# Side-chain substitutions at a nanobody interface

The target is a gamma-butyrobetaine hydroxylase-like N-terminal domain-containing protein from Burkholderiaceae.

Target sequence: MTAPTELVLDHAARALTLRWADGGTQRIDYARLRRACPCAACRALRRRGMVVVAPADLTLAGVEPVGYGICVAFGDGHARGIYPWAYLAELRDDGENAPIDASCADV

Starting nanobody: QVQLQESGGGLVQPGGSLRLSCAASGFTFDDSVMSWVRQAPGEGREWVSVIQRALPEPYYVDSVKGRFTIARDNVKNTLYLLMDSLKSDDTAVYYCAKTTFDDSDTLREYWGQGTQVTVSS

This is the structural model for those sequences.
Amino acid sequence: MTAPTELVLDHAARALTLRWADGGTQRIDYARLRRACPCAACRALRRRGMVVVAPADLTLAGVEPVGYGICVAFGDGHARGIYPWAYLAELRDDGENAPIDASCADV
Amino acid sequence: QVQLQESGGGLVQPGGSLRLSCAASGFTFDDSVMSWVRQAPGEGREWVSVIQRALPEPYYVDSVKGRFTIARDNVKNTLYLLMDSLKSDDTAVYYCAKTTFDDSDTLREYWGQGTQVTVSS
Repeated sequence: MTAPTELVLDHAARALTLRWADGGTQRIDYARLRRACPCAACRALRRRGMVVVAPADLTLAGVEPVGYGICVAFGDGHARGIYPWAYLAELRDDGENAPIDASCADV
Repeated sequence: QVQLQESGGGLVQPGGSLRLSCAASGFTFDDSVMSWVRQAPGEGREWVSVIQRALPEPYYVDSVKGRFTIARDNVKNTLYLLMDSLKSDDTAVYYCAKTTFDDSDTLREYWGQGTQVTVSS
């Protein structure tokens, strides 16, 4: 999966906006991104049926593009997630569901 | 403007070695996230290695770990990929890439023209 043609961090809205090569658009709020964190610890919690809690006003402490995806540090102190482009593309824009299987999480 | 120029590709036998270079200009090199990306015929682009700031060690795709080394020379503004123990599966065009967020928090990617690496017996 190649990088999106656009990726913008909309901090005022607490969301990121993506446009893909096929013209598809996607918006993922930061709280949903946090709930969908694909790091080993968060995947382990979800496998146990546990819910990752993320407040609606969650901020990002930092984002670093790493070529094949983004590394995200959240305002709650969680900074373990690398989100490959394919993983981001599979997240739904409506924010209602758990993420799809994210087996490519680690650096 | 951002300019990236790859060199150092060529034809080698399996088990051989190559050093790729990427001459960079038009940006602050020493604080940039830099990458090597390869594309084999009929395949998608694969991120081979990344010099990251979020983690102390560079990223390597599993298939090249222990064989490839990414390095940066901040004096010469040059990114390197040292490739050892080359395999036929490493045959691809190799691109140097820079990824950053601009002042508008928008992701930007810059690519070189690519250099061909061919590993054949």

All structures and effects on binding described here were computed rather than measured.

## CDR2 near target P65 and Y68

The first mutant carried Q52S in the binder's CDR2 (numbering is sequential along each chain), where glutamine had rested against target V66. Frankly, it looked like an improvement in predicted binding. Serine kept the contact and added a hydrogen bond to the backbone of target P65, probably because its short side chain placed a hydroxyl at a suitable distance. Binder V33 gained contact with target P65 and binder L55 with target V66, although the backbones of binder R53 and A54 lost their hydrogen bonds to target E64. This mutant became the parent sequence, the design on which further substitutions were made and judged.

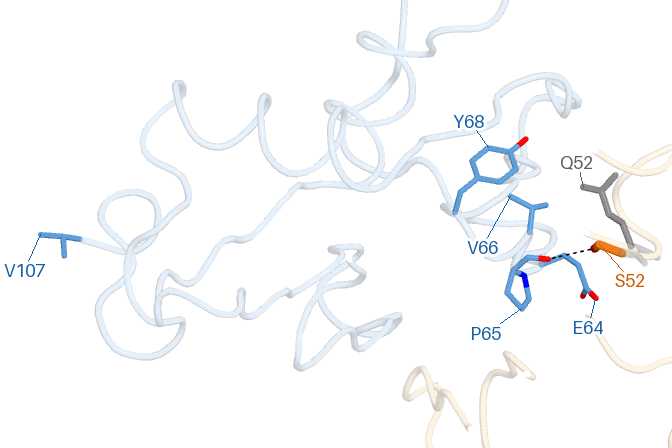
Q52S near target E64, P65 and V66, with the old side chain gray, the new one orange and target residues blue. The close-ups each come from a single predicted structure, whose polar contacts are dashed; the text counts only contacts that most of the models share.

Y59W enlarged a CDR2 aromatic that lay against target Y68. In the model, it left the binder about as sticky toward the target as before. Tryptophan met the same tyrosine, so the extra ring apparently had little to add, and the parent sequence stood.

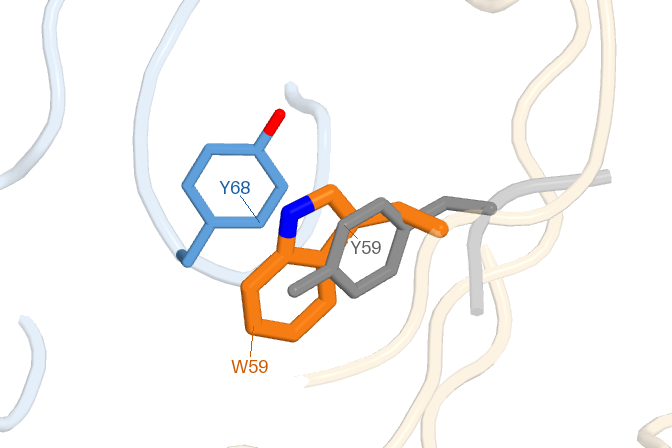
Y59W beside target Y68.

## The CDR3 loop

F101V and T106L were made together in CDR3. Binder F101 had nestled among target L7, L9, V63, P65 and I70, while binder T106 leaned on target V8. The call for this pair was that predicted binding fell sharply. The mutant could not be placed reliably on the target and was dropped. Valine was plausibly too small to cover that hydrophobic patch, though the effects of the two substitutions could not be separated.

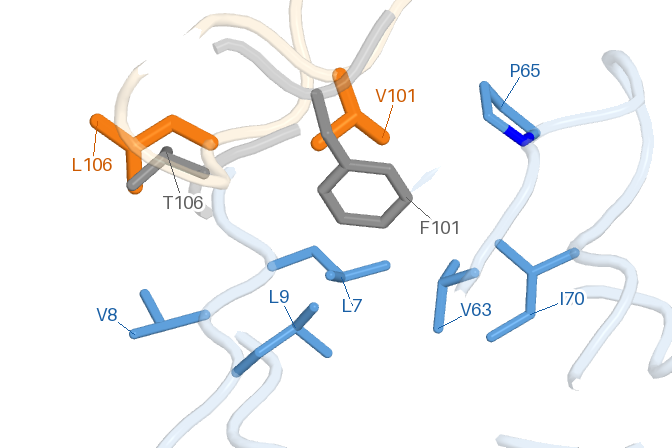
F101V and T106L with target L7, V8, L9, V63, P65 and I70.

E109S shortened a CDR3 residue that only grazed target A3. Introduced into the parent sequence, it produced a loss in computed binding and was not kept. Serine made no lasting contact with the target. A longer side chain may have been useful here, but so faint a contact hardly explained the loss.

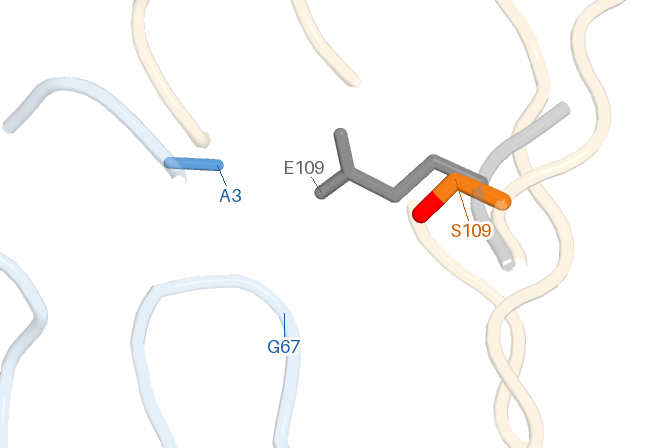
E109S near target A3 and G67.

T99S removed a methyl group from a CDR3 residue that sat against target P65. With this substitution, binding was expected to be better. Serine still met the proline, and the unchanged contacts offered no explanation, though an unbranched side chain may have fitted more easily. T99S joined Q52S in the parent sequence.

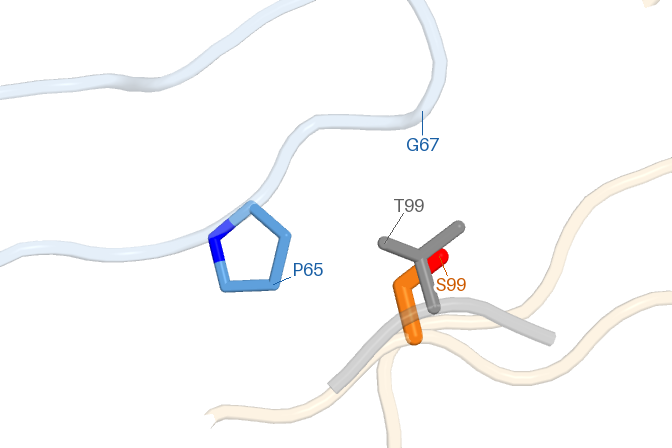
T99S near target P65 and G67.

## CDR2 along target E64 to Y68

Y59A removed the binder ring that lay against target Y68. In plain terms, the prediction looked like a wash. Alanine only brushed the tyrosine, while binder V33 picked up contact with target E64. Together with the tryptophan result, this suggested that position 59 contributed little despite being at the interface. The parent sequence kept Y59.

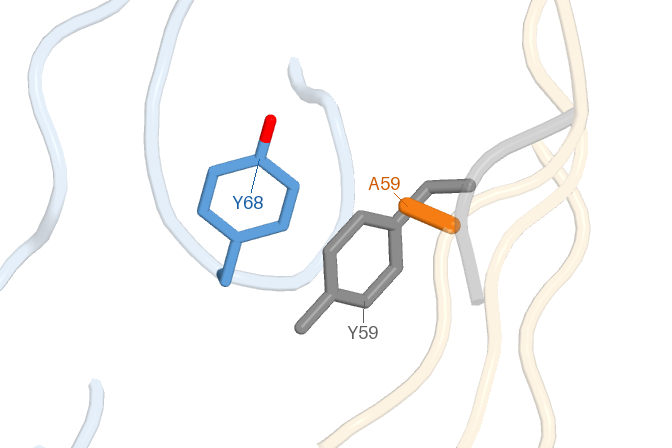
Y59A beside target Y68.

E57R reversed the charge of a CDR2 residue that had no consistent partner on the target. It rendered the modelled binder neither more nor less sticky. Arginine found no partner either, which probably explained the indifference, although binder V50 gained contact with target Y68. The substitution was not carried forward.

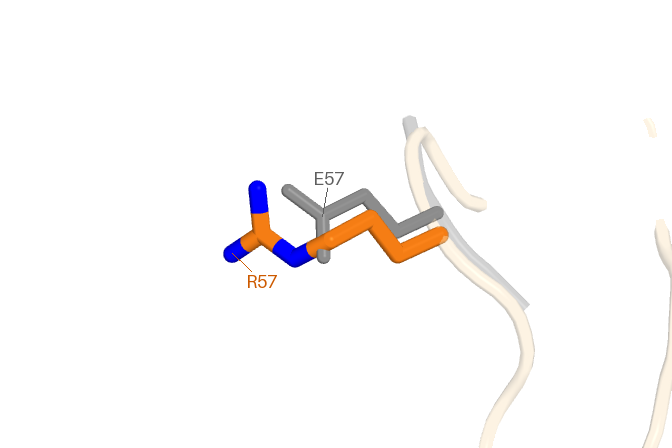
E57R, with no target residue close enough to be drawn.

R53E reversed another CDR2 charge, that of an arginine that lay against target E64 and formed a salt bridge with it. Here the computed verdict was that binding went down. Glutamate held no stable contact, and binder S52 lost both its hydrogen bond to target P65 and its contact with target V66. Repulsion between the two carboxylates may have unsettled this part of the loop. The parent sequence retained R53.

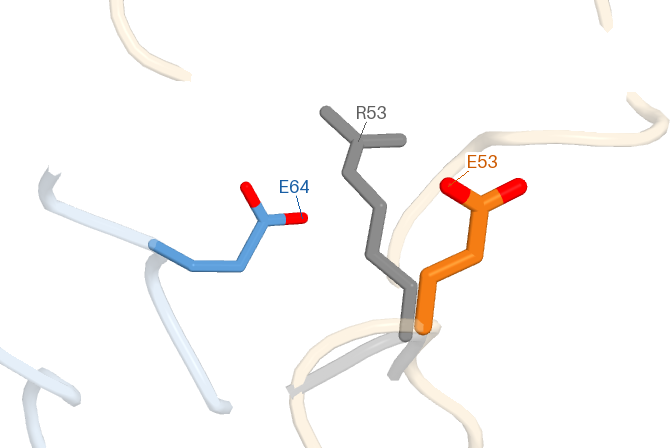
R53E beside target E64.

The next mutant combined V50F, at a binder valine that touched target V66, with R53N, at the arginine paired with target E64. Placed in the parent sequence, the pair produced a large loss in predicted binding. No dependable arrangement of the complex emerged, and both were discarded. Phenylalanine may have crowded the interface, and asparagine could not form a salt bridge, but neither was tested alone.

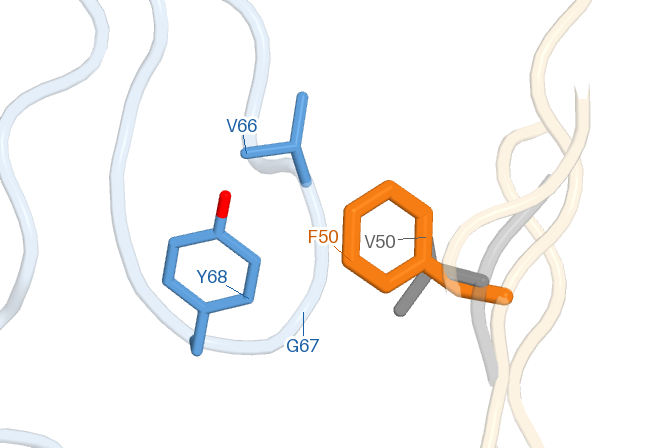
V50F near target V66, G67 and Y68.

R53K kept the positive charge opposite target E64, and came with T100I at a CDR3 residue that skimmed target P65. With both made, binding was predicted to be comparable. Isoleucine likewise skimmed the proline, while lysine had no steady hold on the target. Unless T100I masked a loss, a positive charge nearby may have been enough without a persistent salt bridge. The parent sequence stayed as it was.

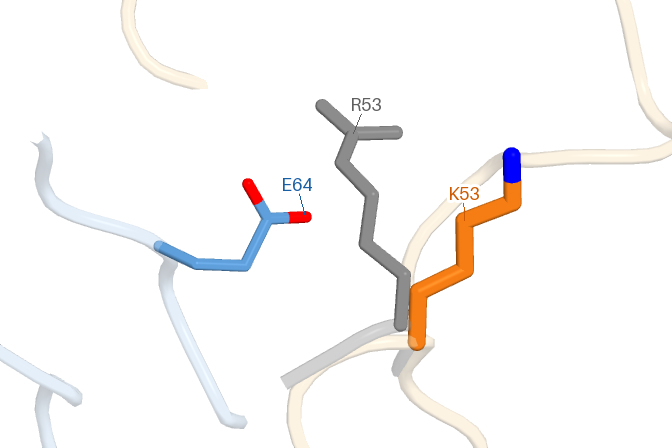
R53K beside target E64.

S52Y put a large ring in place of the binder serine that hydrogen-bonded to the backbone of target P65 and touched target V66. Honestly, this mutant looked like a long step backward in the prediction. It yielded no trustworthy bound structure and was set aside. Since serine had also outranked glutamine, the likeliest reading was that this position had little room to spare.

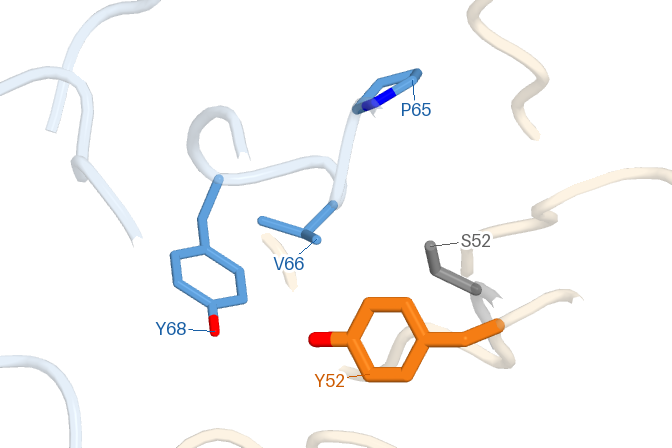
S52Y laid onto the parent's pose, with target P65, V66 and Y68.

## CDR1 and the neighbouring loops

V33A trimmed a CDR1 valine that rested on target P65, and was paired with R53E at the binder's salt bridge to target E64. In the model, the pair made the binder less sticky, and neither was kept. Alanine scarcely reached the proline and glutamate had no steady partner. Binder S52 again let go of target P65 and V66, while binder V50 gained contact with target Y68. R53E alone had caused a similar setback, so the role of V33A remained uncertain.

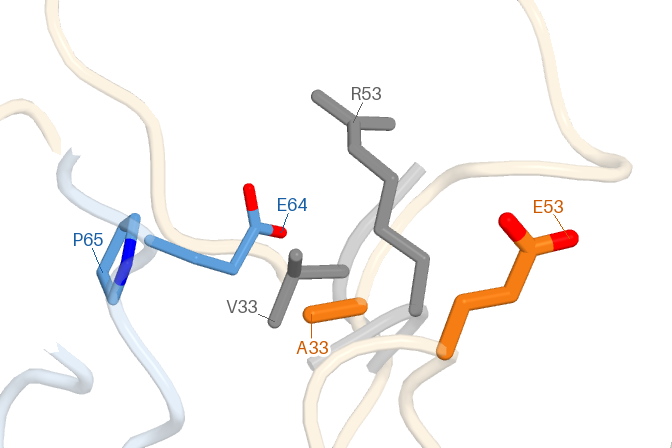
V33A and R53E with target E64 and P65.

S35T added a methyl group to a CDR1 serine in light contact with target G67. The call for S35T was that predicted binding dropped, so the serine stayed. Threonine touched the glycine just as lightly, but binder S52 moved its hydrogen bond from target P65 to E64 and lost contact with target V66. Binder V33 and V50 gained contacts with target E64 and Y68, respectively. The added bulk may have nudged the interface into a less favorable alignment.

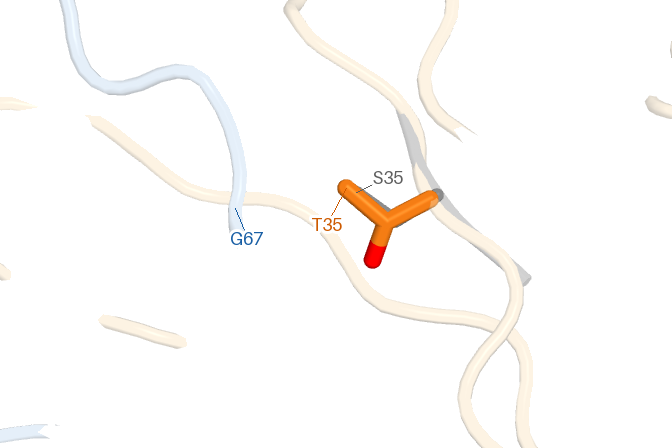
S35T beside target G67.

F101Y and D105Y placed two tyrosines in CDR3. In the parent sequence, F101 contacted target L7, L9, V63 and P65, and D105 lay against target L9, sharing a backbone-to-backbone hydrogen bond with it. Introduced together, they produced a steep loss in computed binding. No binding position could be assigned with confidence, and the mutant was dropped. A hydroxyl in the hydrophobic patch or a ring disturbing the backbone pairing could each have been responsible.

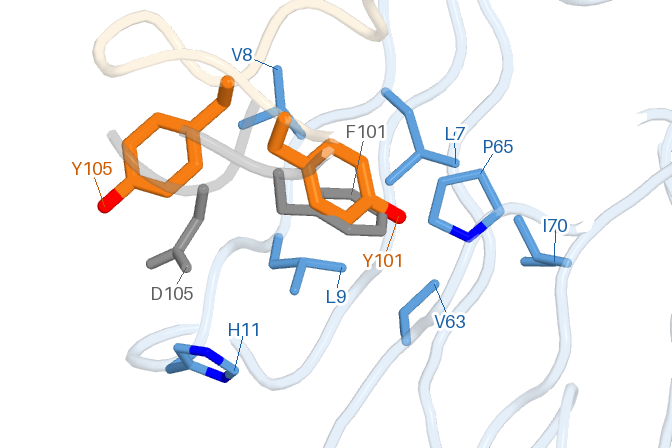
F101Y and D105Y with target L7, L9, H11, V63 and P65.

V33T exchanged a methyl for a hydroxyl in the CDR1 residue resting on target P65, and E109L replaced a CDR3 glutamate that now grazed target G67. With these substitutions, binding was expected to be better. Threonine hydrogen-bonded to the backbone of target P65 and lay against both P65 and V66, while leucine lightly touched target A3. Binder V50 gained contact with target Y68, and binder L107 lost contact with target P65. The new hydrogen bond was a plausible cause, but neither substitution was isolated. Both entered the parent sequence.

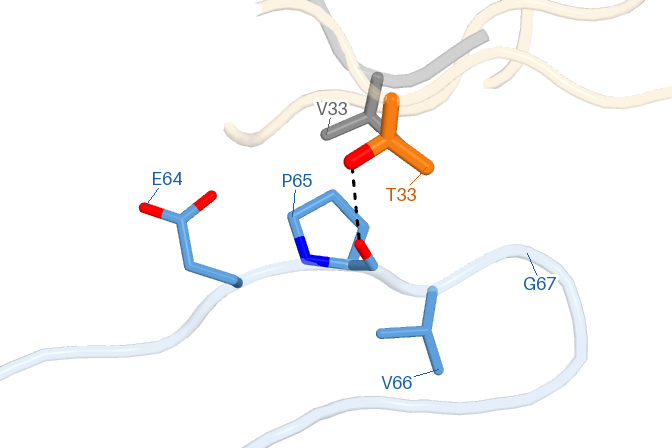
V33T near target E64, P65, V66 and G67.

T100V and L109F changed two CDR3 residues in glancing contact with target P65 and A3, respectively. All told, the mutant looked like a draw in predicted binding. Valine remained at the fringe of the proline, while phenylalanine settled against target A3 and W85. The added contact brought no evident benefit, and the pair was not adopted.

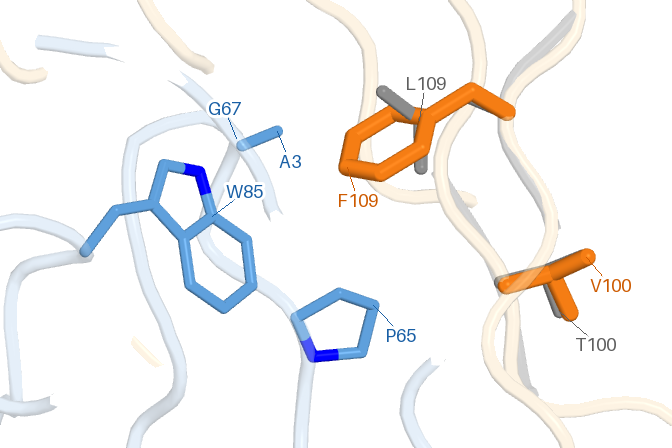
T100V and L109F with target A3, P65, G67 and W85.

## The interface as a whole

The best design carried V33T, Q52S, T99S and E109L. It ranked far above the start in predicted binding, and its interface was modelled with confidence.

Final sequence: QVQLQESGGGLVQPGGSLRLSCAASGFTFDDSTMSWVRQAPGEGREWVSVISRALPEPYYVDSVKGRFTIARDNVKNTLYLLMDSLKSDDTAVYYCAKSTFDDSDTLRLYWGQGTQVTVSS

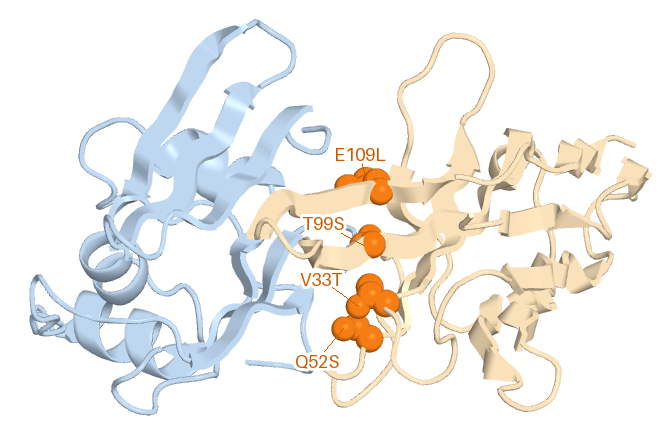
The final complex, with the target pale blue, the binder pale orange and the side chains that differ from the start as orange spheres.

The predictions favored a binder that approached the target's E64 to Y68 stretch with small hydroxyl-bearing side chains. Binder T33 and S52 hydrogen-bonded to the backbone of target P65, and binder S99 rested against the same proline. Around them, binder W47, V50 and L55 supplied nonpolar contact along target V66 to Y68, and binder R53 set a positive charge opposite target E64.

In CDR3, the favored designs kept the nonpolar ring of F101 in the patch formed by target L7, L9, V63, P65 and I70. The backbones of binder D105 and L107 paired with those of target L9 and L7. Binder position 109 accommodated leucine or phenylalanine, while positions 57, 59 and 100 appeared tolerant of the substitutions tried.

The predictions argued against bulk at binder position 52, threonine at 35, a negative charge at 53 and serine at 109. Replacing binder F101 or enlarging V50 also looked risky, although that evidence came only from double mutants.